The target is a DUF4145 domain-containing protein from Vibrio.

Target sequence: MKSVEVIKGKWRSVFEKEDDLGVVLRAHIIIENIIEDFIGSRVQDVKAFQKMKLTFEQKKHMAMALGFDSRFDRPLKNLTTLRNKFAHDLRDNINQSDINNFYKSFDEIDKKAMNQQLCAVKNPSQQSLHKGLSDAPVRVQFTVYVTCLCVAIHSFVYSSM

Starting binder: DDDDDDEYRRQLLKAIDKAFDKYFKELENLKEKGKDNEEDRIEIFQKFAARFAREFLRFAKNQ

This is the structural model for those sequences.
């Protein structure tokens, strides 16, 4: 599997001049591809799997059946919900409520990992990734969280192959 | 003018490039050791998350 360097270019392109819909859609697709790579590494016939044309939710559950870490279930569900708001609702932008919900969906292990480097100060209640980002544009906040999710998943998938 | 937006975007792309380059090196080193455990995977992710978020927090305070 040599997709490691390819993710950098694809991920970087998500945050060039795309609107909020484009950012959410592209991030979701890239994460879906990483999950597909995990499944492909565990099944006998990758081409047969690819012909099934499963939904994202079906691929997530199939991956979990094959050993994918269930700690990613809630943030992936939240990301899919956000994507669906753009596809089915008159949604133009990511809002602060979307960001708060996305952050809350992360597993405590991943929240701790994200916050540990930002909690070097003496007042940890005021030094969290979520609070440190609160003045940034919503797009930037989403970018940080979805990038952390992507790398957490990527490191799980490609370190186990 | 949109000089602040261009600088913000440049810092975002620079942070992405830098964080991923270090991440790929660390992931490759882990695989070459032939030793793979949850603690090492979390540490690699933790380093990535801290570096990436630090660039944005620095930039957000200047906006």
């Amino acid at each position: 599997m040599k997709s490691v360097e390819v993710i950098k270019g694809k991920w970087r392109s998500v945050f060039e001049k795309e609107d909020d819909l484009g950012v959410v859609l592209r991030a979701h697709i890239i994460i879906e591809n990483i999950i597909e790579d995990f499944i492909g590494s565990r099944v006998q016939d990758v081409k047969a799997f690819q012909k099934m044309k499963l939904t994202f939710e079906q691929k997530k559950h199939m991956a979990m059946a094959l050993g994918f870490d269930s700690r990613f279930d809630r943030p992936l569900k939240n990301l899919t919900t956000l994507r669906n708001k753009f596809a089915h609702d008159l949604r133009d932008n990511i809002n602060q409520s979307d960001i708060n919900n996305f952050y809350k969906s992360f597993d405590e292990i991943d929240k701790k990992a994200m916050n540990q480097q930002l909690c070097a100060v003496k007042n940890p209640s005021q030094q969290s990734l979520h609070k440190g980002l609160s003045d940034a544009p919503v797009r930037v906040q989403f970018t940080v969280y979805v990038t952390c999710l992507c790398v957490a998943i990527h490191s799980f998938v490609y370190s186990s192959m | 003018d949109d000089d602040d937006d261009d600088e913000y975007r440049r810092q975002l792309l620079k942070a992405i490039d830098k964080a991923f380059d270090k991440y790929f090196k660390e992931l490759e080193n882990l695989k070459e050791k032939g030793k793979d455990n949850e603690e090492d995977r979390i540490e690699i992710f933790q380093k990535f998350a801290a570096r990436f978020a630090r660039e944005f927090l620095r930039f957000a305070k200047n906006q």

All structures and binding effects described here are computed predictions, not measurements.

## Round 1: F56L

What does F56L, in the binder's second helix, do?

It is predicted to be harmless, with no gain, so the starting design remains the incumbent. F56 rests against the target's V140 and V144, while leucine keeps only V144. An aromatic ring seems dispensable here.

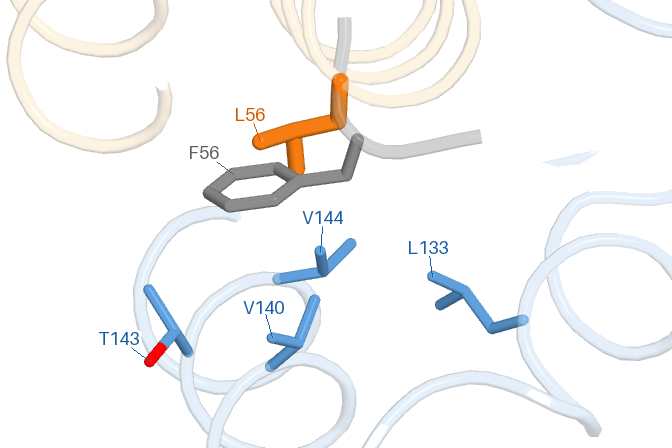
F56L near the target's V140 and V144, with the old side chain gray, the new one orange and target residues blue. The close-ups each come from a single predicted structure, whose polar contacts are dashed; some don't hold up in repeat predictions, and the text doesn't count them.

## Round 2: D17R

How does D17R, in the first helix, fare?

Predicted binding is weaker, and the swap is dropped. D17 touches the target's K8 and forms a salt bridge with its R12. Arginine leaves the binder's placement uncertain, plausibly because a positive charge now faces positive neighbors.

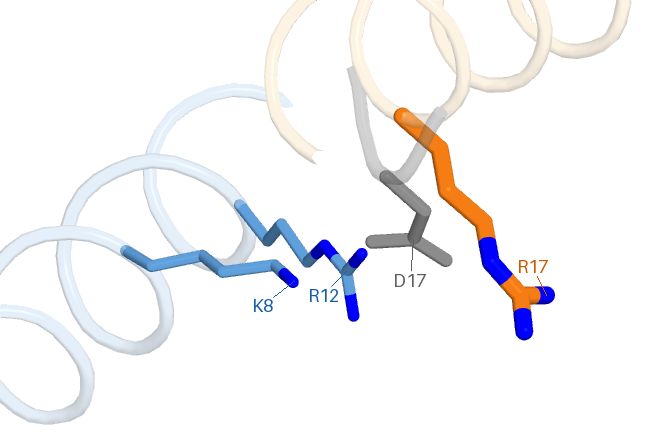
D17R beside the target's K8 and R12.

## Round 3: Y8K + D17E + L27N

What follows from Y8K + D17E + L27N, all in the first helix?

The set is expected to reduce affinity sharply and is discarded. Y8 lay against the target's P137 and V140, D17 paired with its R12, and L27 met its S159. Losing hydrophobic side chains may matter, but the new complex is too uncertain to single out a swap.

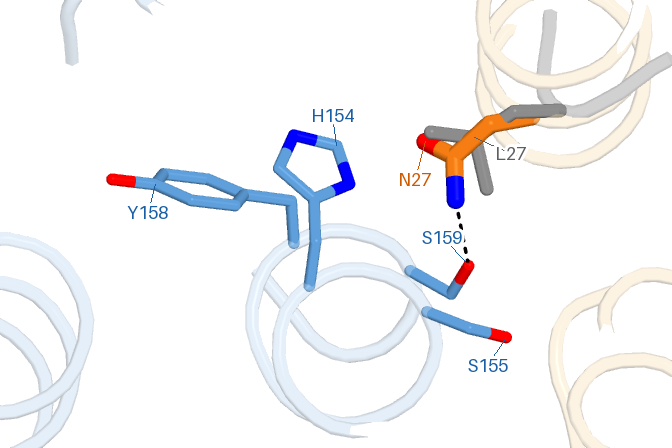
L27N near the target's Y158 and S159.

## Round 4: F52M

What happens with F52M, in the second helix?

Predicted binding is about the same, and the incumbent stays. F52 covers the target's V144 and T147, whereas methionine retains just T147. A flexible hydrophobic chain appears to be an adequate substitute.

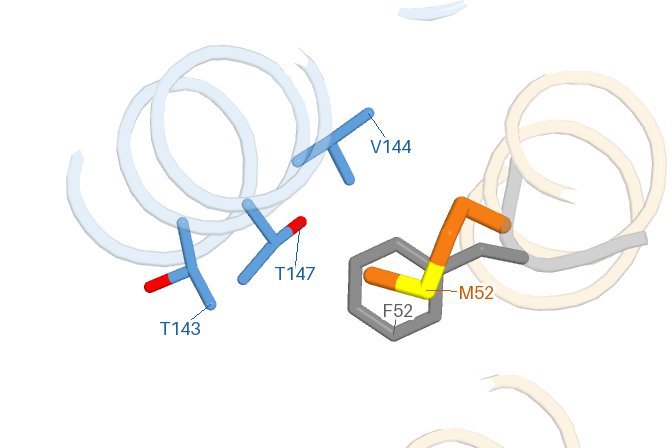
F52M with the target's T143, V144 and T147.

## Round 5: F52N + F56Y

And F52N + F56Y, a turn apart on that helix?

The pair is predicted to be harmless, but brings no advantage and is not kept. N52 only grazes the target's V144 and T147, while Y56 holds V140 and V144 and adds T143. Either tyrosine compensates or position 52 contributes little.

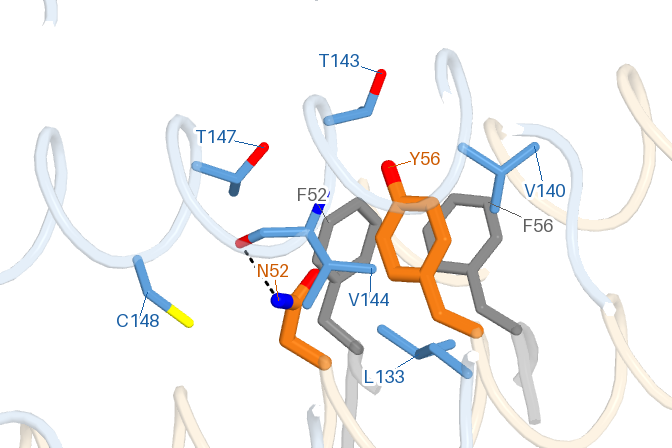
F52N + F56Y facing the target's V140, T143, V144 and T147.

## Round 6: R9K + Y23Q + F45M

What is the effect of R9K + Y23Q + F45M, spread over both helices?

Predicted binding is much weaker, so the incumbent stands. R9 was peripheral, but Y23 hydrogen-bonded to the target's H154 and S155 backbone, and F45 sat among its D110, A113, M114, C148, V151 and A152. No reliable arrangement emerges, and losing these rings is the likeliest cause.

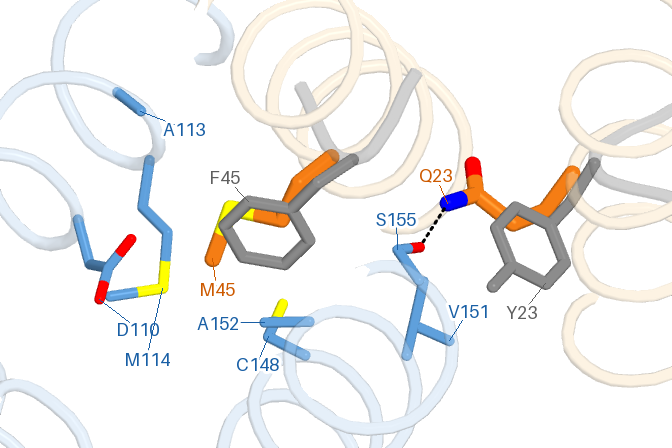
Y23Q + F45M near the target's M114, V151, A152 and S155.

## Round 7: F20L + L27A + R41M

How does the binder respond to F20L + L27A + R41M, again across both helices?

Together they are expected to enhance affinity greatly, and this becomes the incumbent. L20 keeps the target's K8 and W11 but gives up T147 and V151. Position 27 shifts from the target's S159 to Y158. M41 loses arginine's hydrogen bond to S159 but lies along S155, Y158 and S159. Smaller, nonpolar side chains may let the helices settle closer, though no swap can be credited alone.

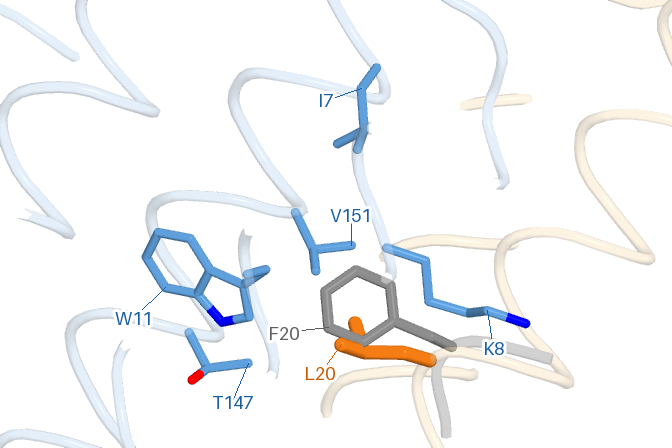
F20L among the target's K8, W11, T147 and V151.

## Round 8: L20M + Y23H + F45M

What comes of L20M + Y23H + F45M, on both helices?

This is predicted to be very harmful and is set aside. L20 touched the target's K8 and W11, Y23 bonded to its H154 and S155, and F45 met its C148, V151 and A152. The new contacts cannot be trusted. As in round 6, replacing Y23 and F45 together is the main suspect.

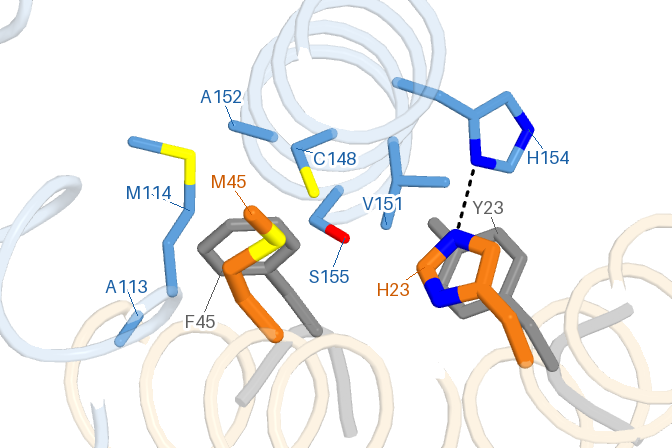
Y23H + F45M near the target's V151, A152, H154 and S155.

## Round 9: K31R

What does K31R, late in the first helix, change?

Predicted binding is stronger, and R31 joins the incumbent. Lysine already leans on the target's Y158. Arginine keeps that contact and adds a hydrogen bond to the Y158 backbone, probably helped by its longer reach and broad guanidinium group. The binder's E38 also comes against the target's F156.

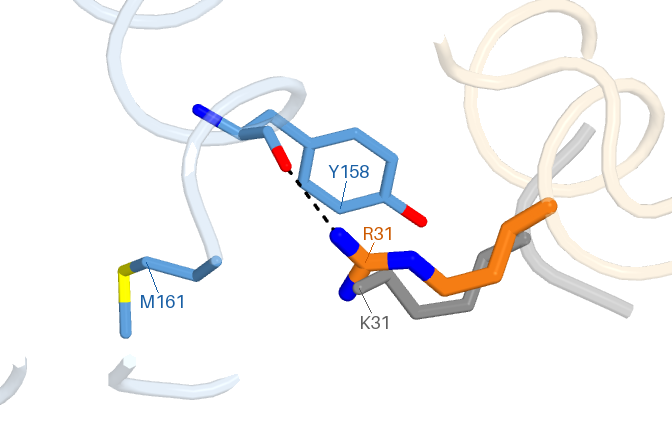
K31R beside the target's Y158 and M161.

## Round 10: Y23F + E28M

How do Y23F + E28M, both in the first helix, turn out?

They are expected to reduce affinity substantially and are not carried forward. F23 still meets the target's V151, H154 and S155, but without a hydroxyl it loses the hydrogen bonds to H154 and the S155 backbone. Position 28 hardly reaches the target before or after, so the missing hydroxyl is the more probable explanation.

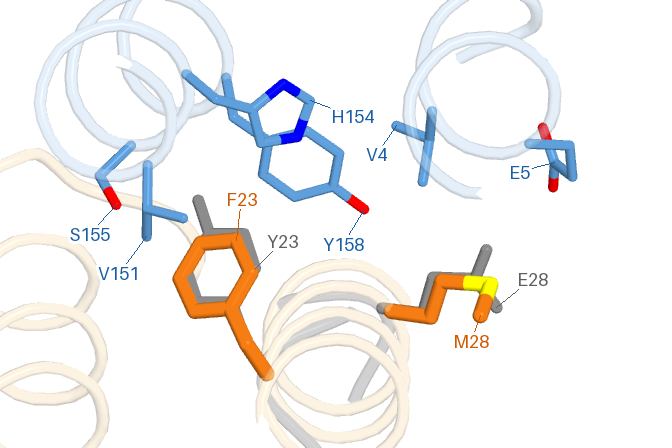
Y23F + E28M with the target's V4, H154, S155 and Y158.

## Round 11: A49L + F56W

What about A49L + F56W, in the second helix?

Predicted binding is far weaker, and the incumbent holds. L49 keeps the target's A113 but trades M114 for Q117 and C148. W56 keeps V140 but trades T143 and V144 for L133. The extra bulk of either may push this helix out of its seat.

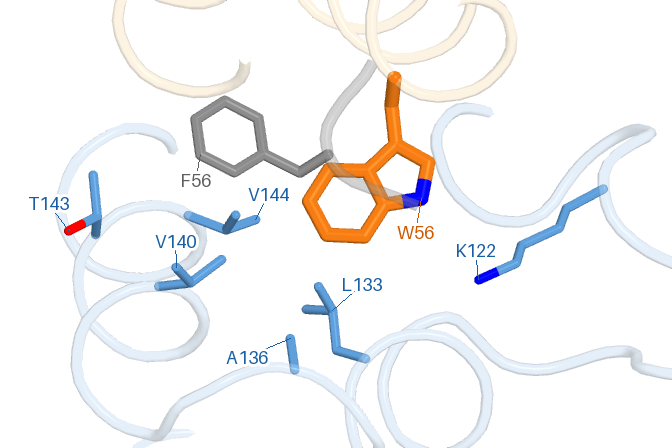
F56W among the target's L133, V140, T143 and V144.

## Round 12: D17E + L20E + F48Y

Where does D17E + L20E + F48Y, spanning both helices, lead?

The combination is predicted to be strongly harmful and is dropped. E17 preserves the salt bridge to the target's R12. E20 hydrogen-bonds to the target's W11 in place of leucine's nonpolar contacts with K8 and W11, and Y48 keeps T147 and V151 but loses C148. Burying polar groups at 20 or 48 may cost more than the new bond repays.

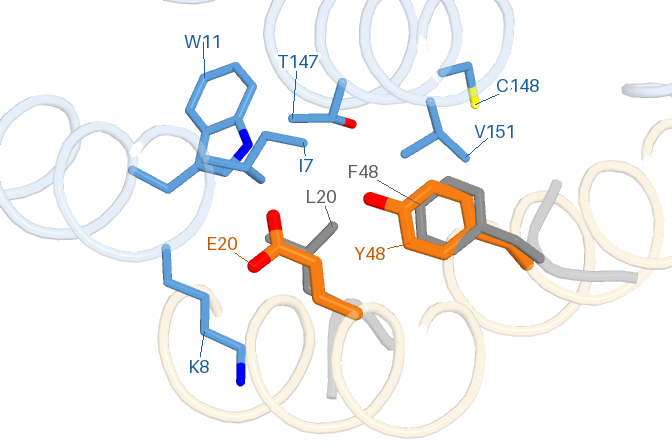
L20E + F48Y near the target's W11, T147, C148 and V151.

## Round 13: R9S + F24H + F48E

What results from R9S + F24H + F48E, which also involves both helices?

A large loss of affinity is expected, so the incumbent remains. R9 only skimmed the target, but F24 nestled among its V4, I7, K8 and H154, and F48 covered its T147, C148 and V151. The binder's position becomes uncertain, likely because polar side chains suit these largely nonpolar patches poorly.

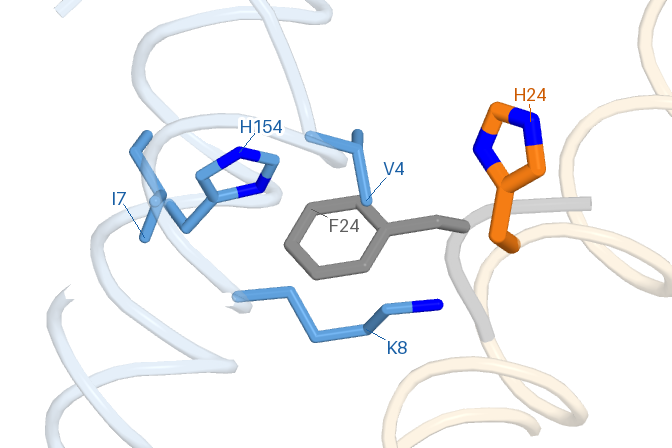
F24H near the target's V4, I7, K8 and H154.

## Round 14: F24Y + A50Y

How does F24Y + A50Y, one swap per helix, compare?

Predicted binding is weaker, and neither is kept. Y24 hydrogen-bonds to the backbone of the target's V4 and K8 but loses nonpolar contact with V4 and H154. Y50 adds the target's L118 to Q117, while the binder's A49 loses A113. These contacts do not clearly explain the decline.

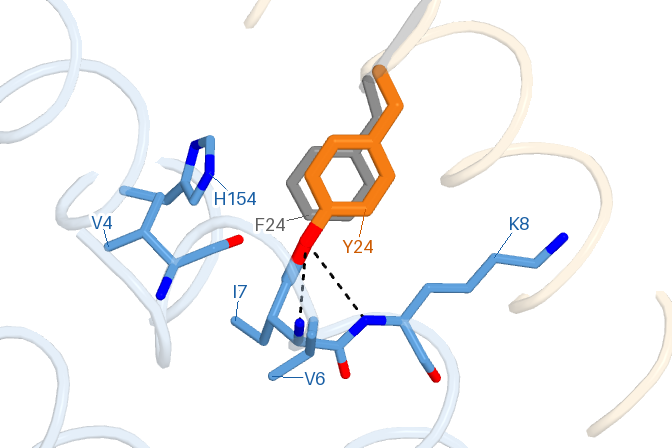
F24Y with the target's V4, I7, K8 and H154.

## Round 15: D17E + F45Y

What is the outcome of D17E + F45Y, also one per helix?

The pair is predicted to be helpful and enters the incumbent. E17 maintains the salt bridge to the target's R12. Y45 keeps the target's V151 and A152, loses C148 and gains a hydrogen bond to D110. A ring with a polar tip plausibly suits a nonpolar pocket with an acidic rim, though neither swap is tested alone.

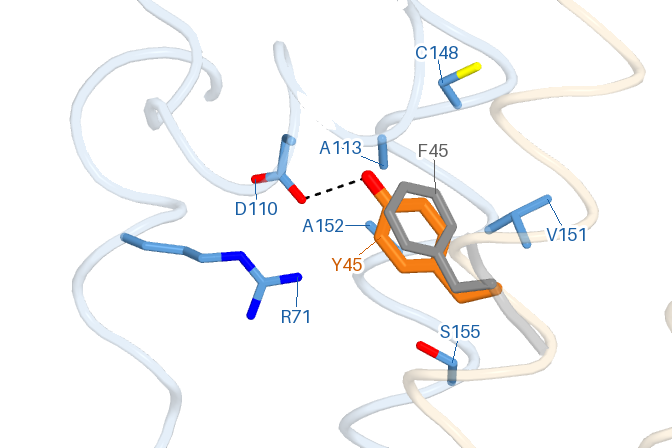
F45Y among the target's D110, C148, V151 and A152.

## Round 16: E38H + L57R

What do E38H + L57R, toward opposite ends of the second helix, do?

They are expected to reduce affinity and are not adopted. H38 removes a negative charge near the target's D69 but makes little contact. R57 abandons leucine's place against the target's Q126, G132 and L133 and merely brushes Q117. That loss probably outweighs any relief from repulsion.

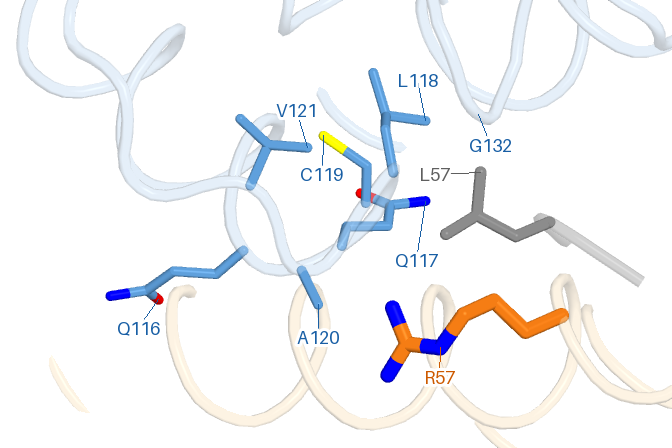
L57R near the target's Q117, L118 and G132.

## What the predictions favor

The best design comes from round 15 and carries D17E + F20L + L27A + K31R + R41M + F45Y. Its predicted binding is much stronger than the starting binder's, with a confidently modelled interface.

Final binder: DDDDDDEYRRQLLKAIEKALDKYFKEAENLREKGKDNEEDMIEIYQKFAARFAREFLRFAKNQ

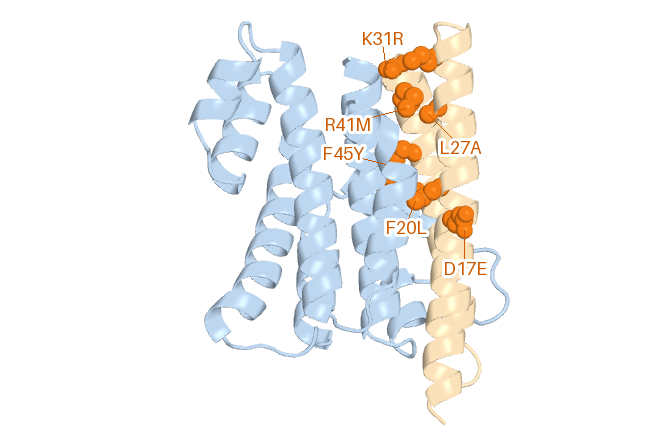
The final complex, with the target pale blue, the binder pale orange and side chains that differ from the start as orange spheres.

The predictions favor a hydrophobic core with well-placed polar groups around it. In the binder, that core is L20 against the target's W11, F24 against its I7, K8 and H154, and F48 against its T147, C148 and V151. Tyrosine suits position 23, bonding to the target's H154 and S155 backbone, and position 45, reaching its D110.

Acidic side chains at binder positions 17 and 21 complement the target's R12 and K8. Around the target's Y158, the favored set is a small A27, a nonpolar M41 and a hydrogen-bonding R31. Positions 52 and 56 are more forgiving, while A49 and L57 seem best left alone.

The models argue against a positive charge at 17 and, less directly because those swaps come in groups, against removing the Y23 hydroxyl or the ring at 45, putting polar groups at 20, 24, 48 or 57, and enlarging 49 and 56 together.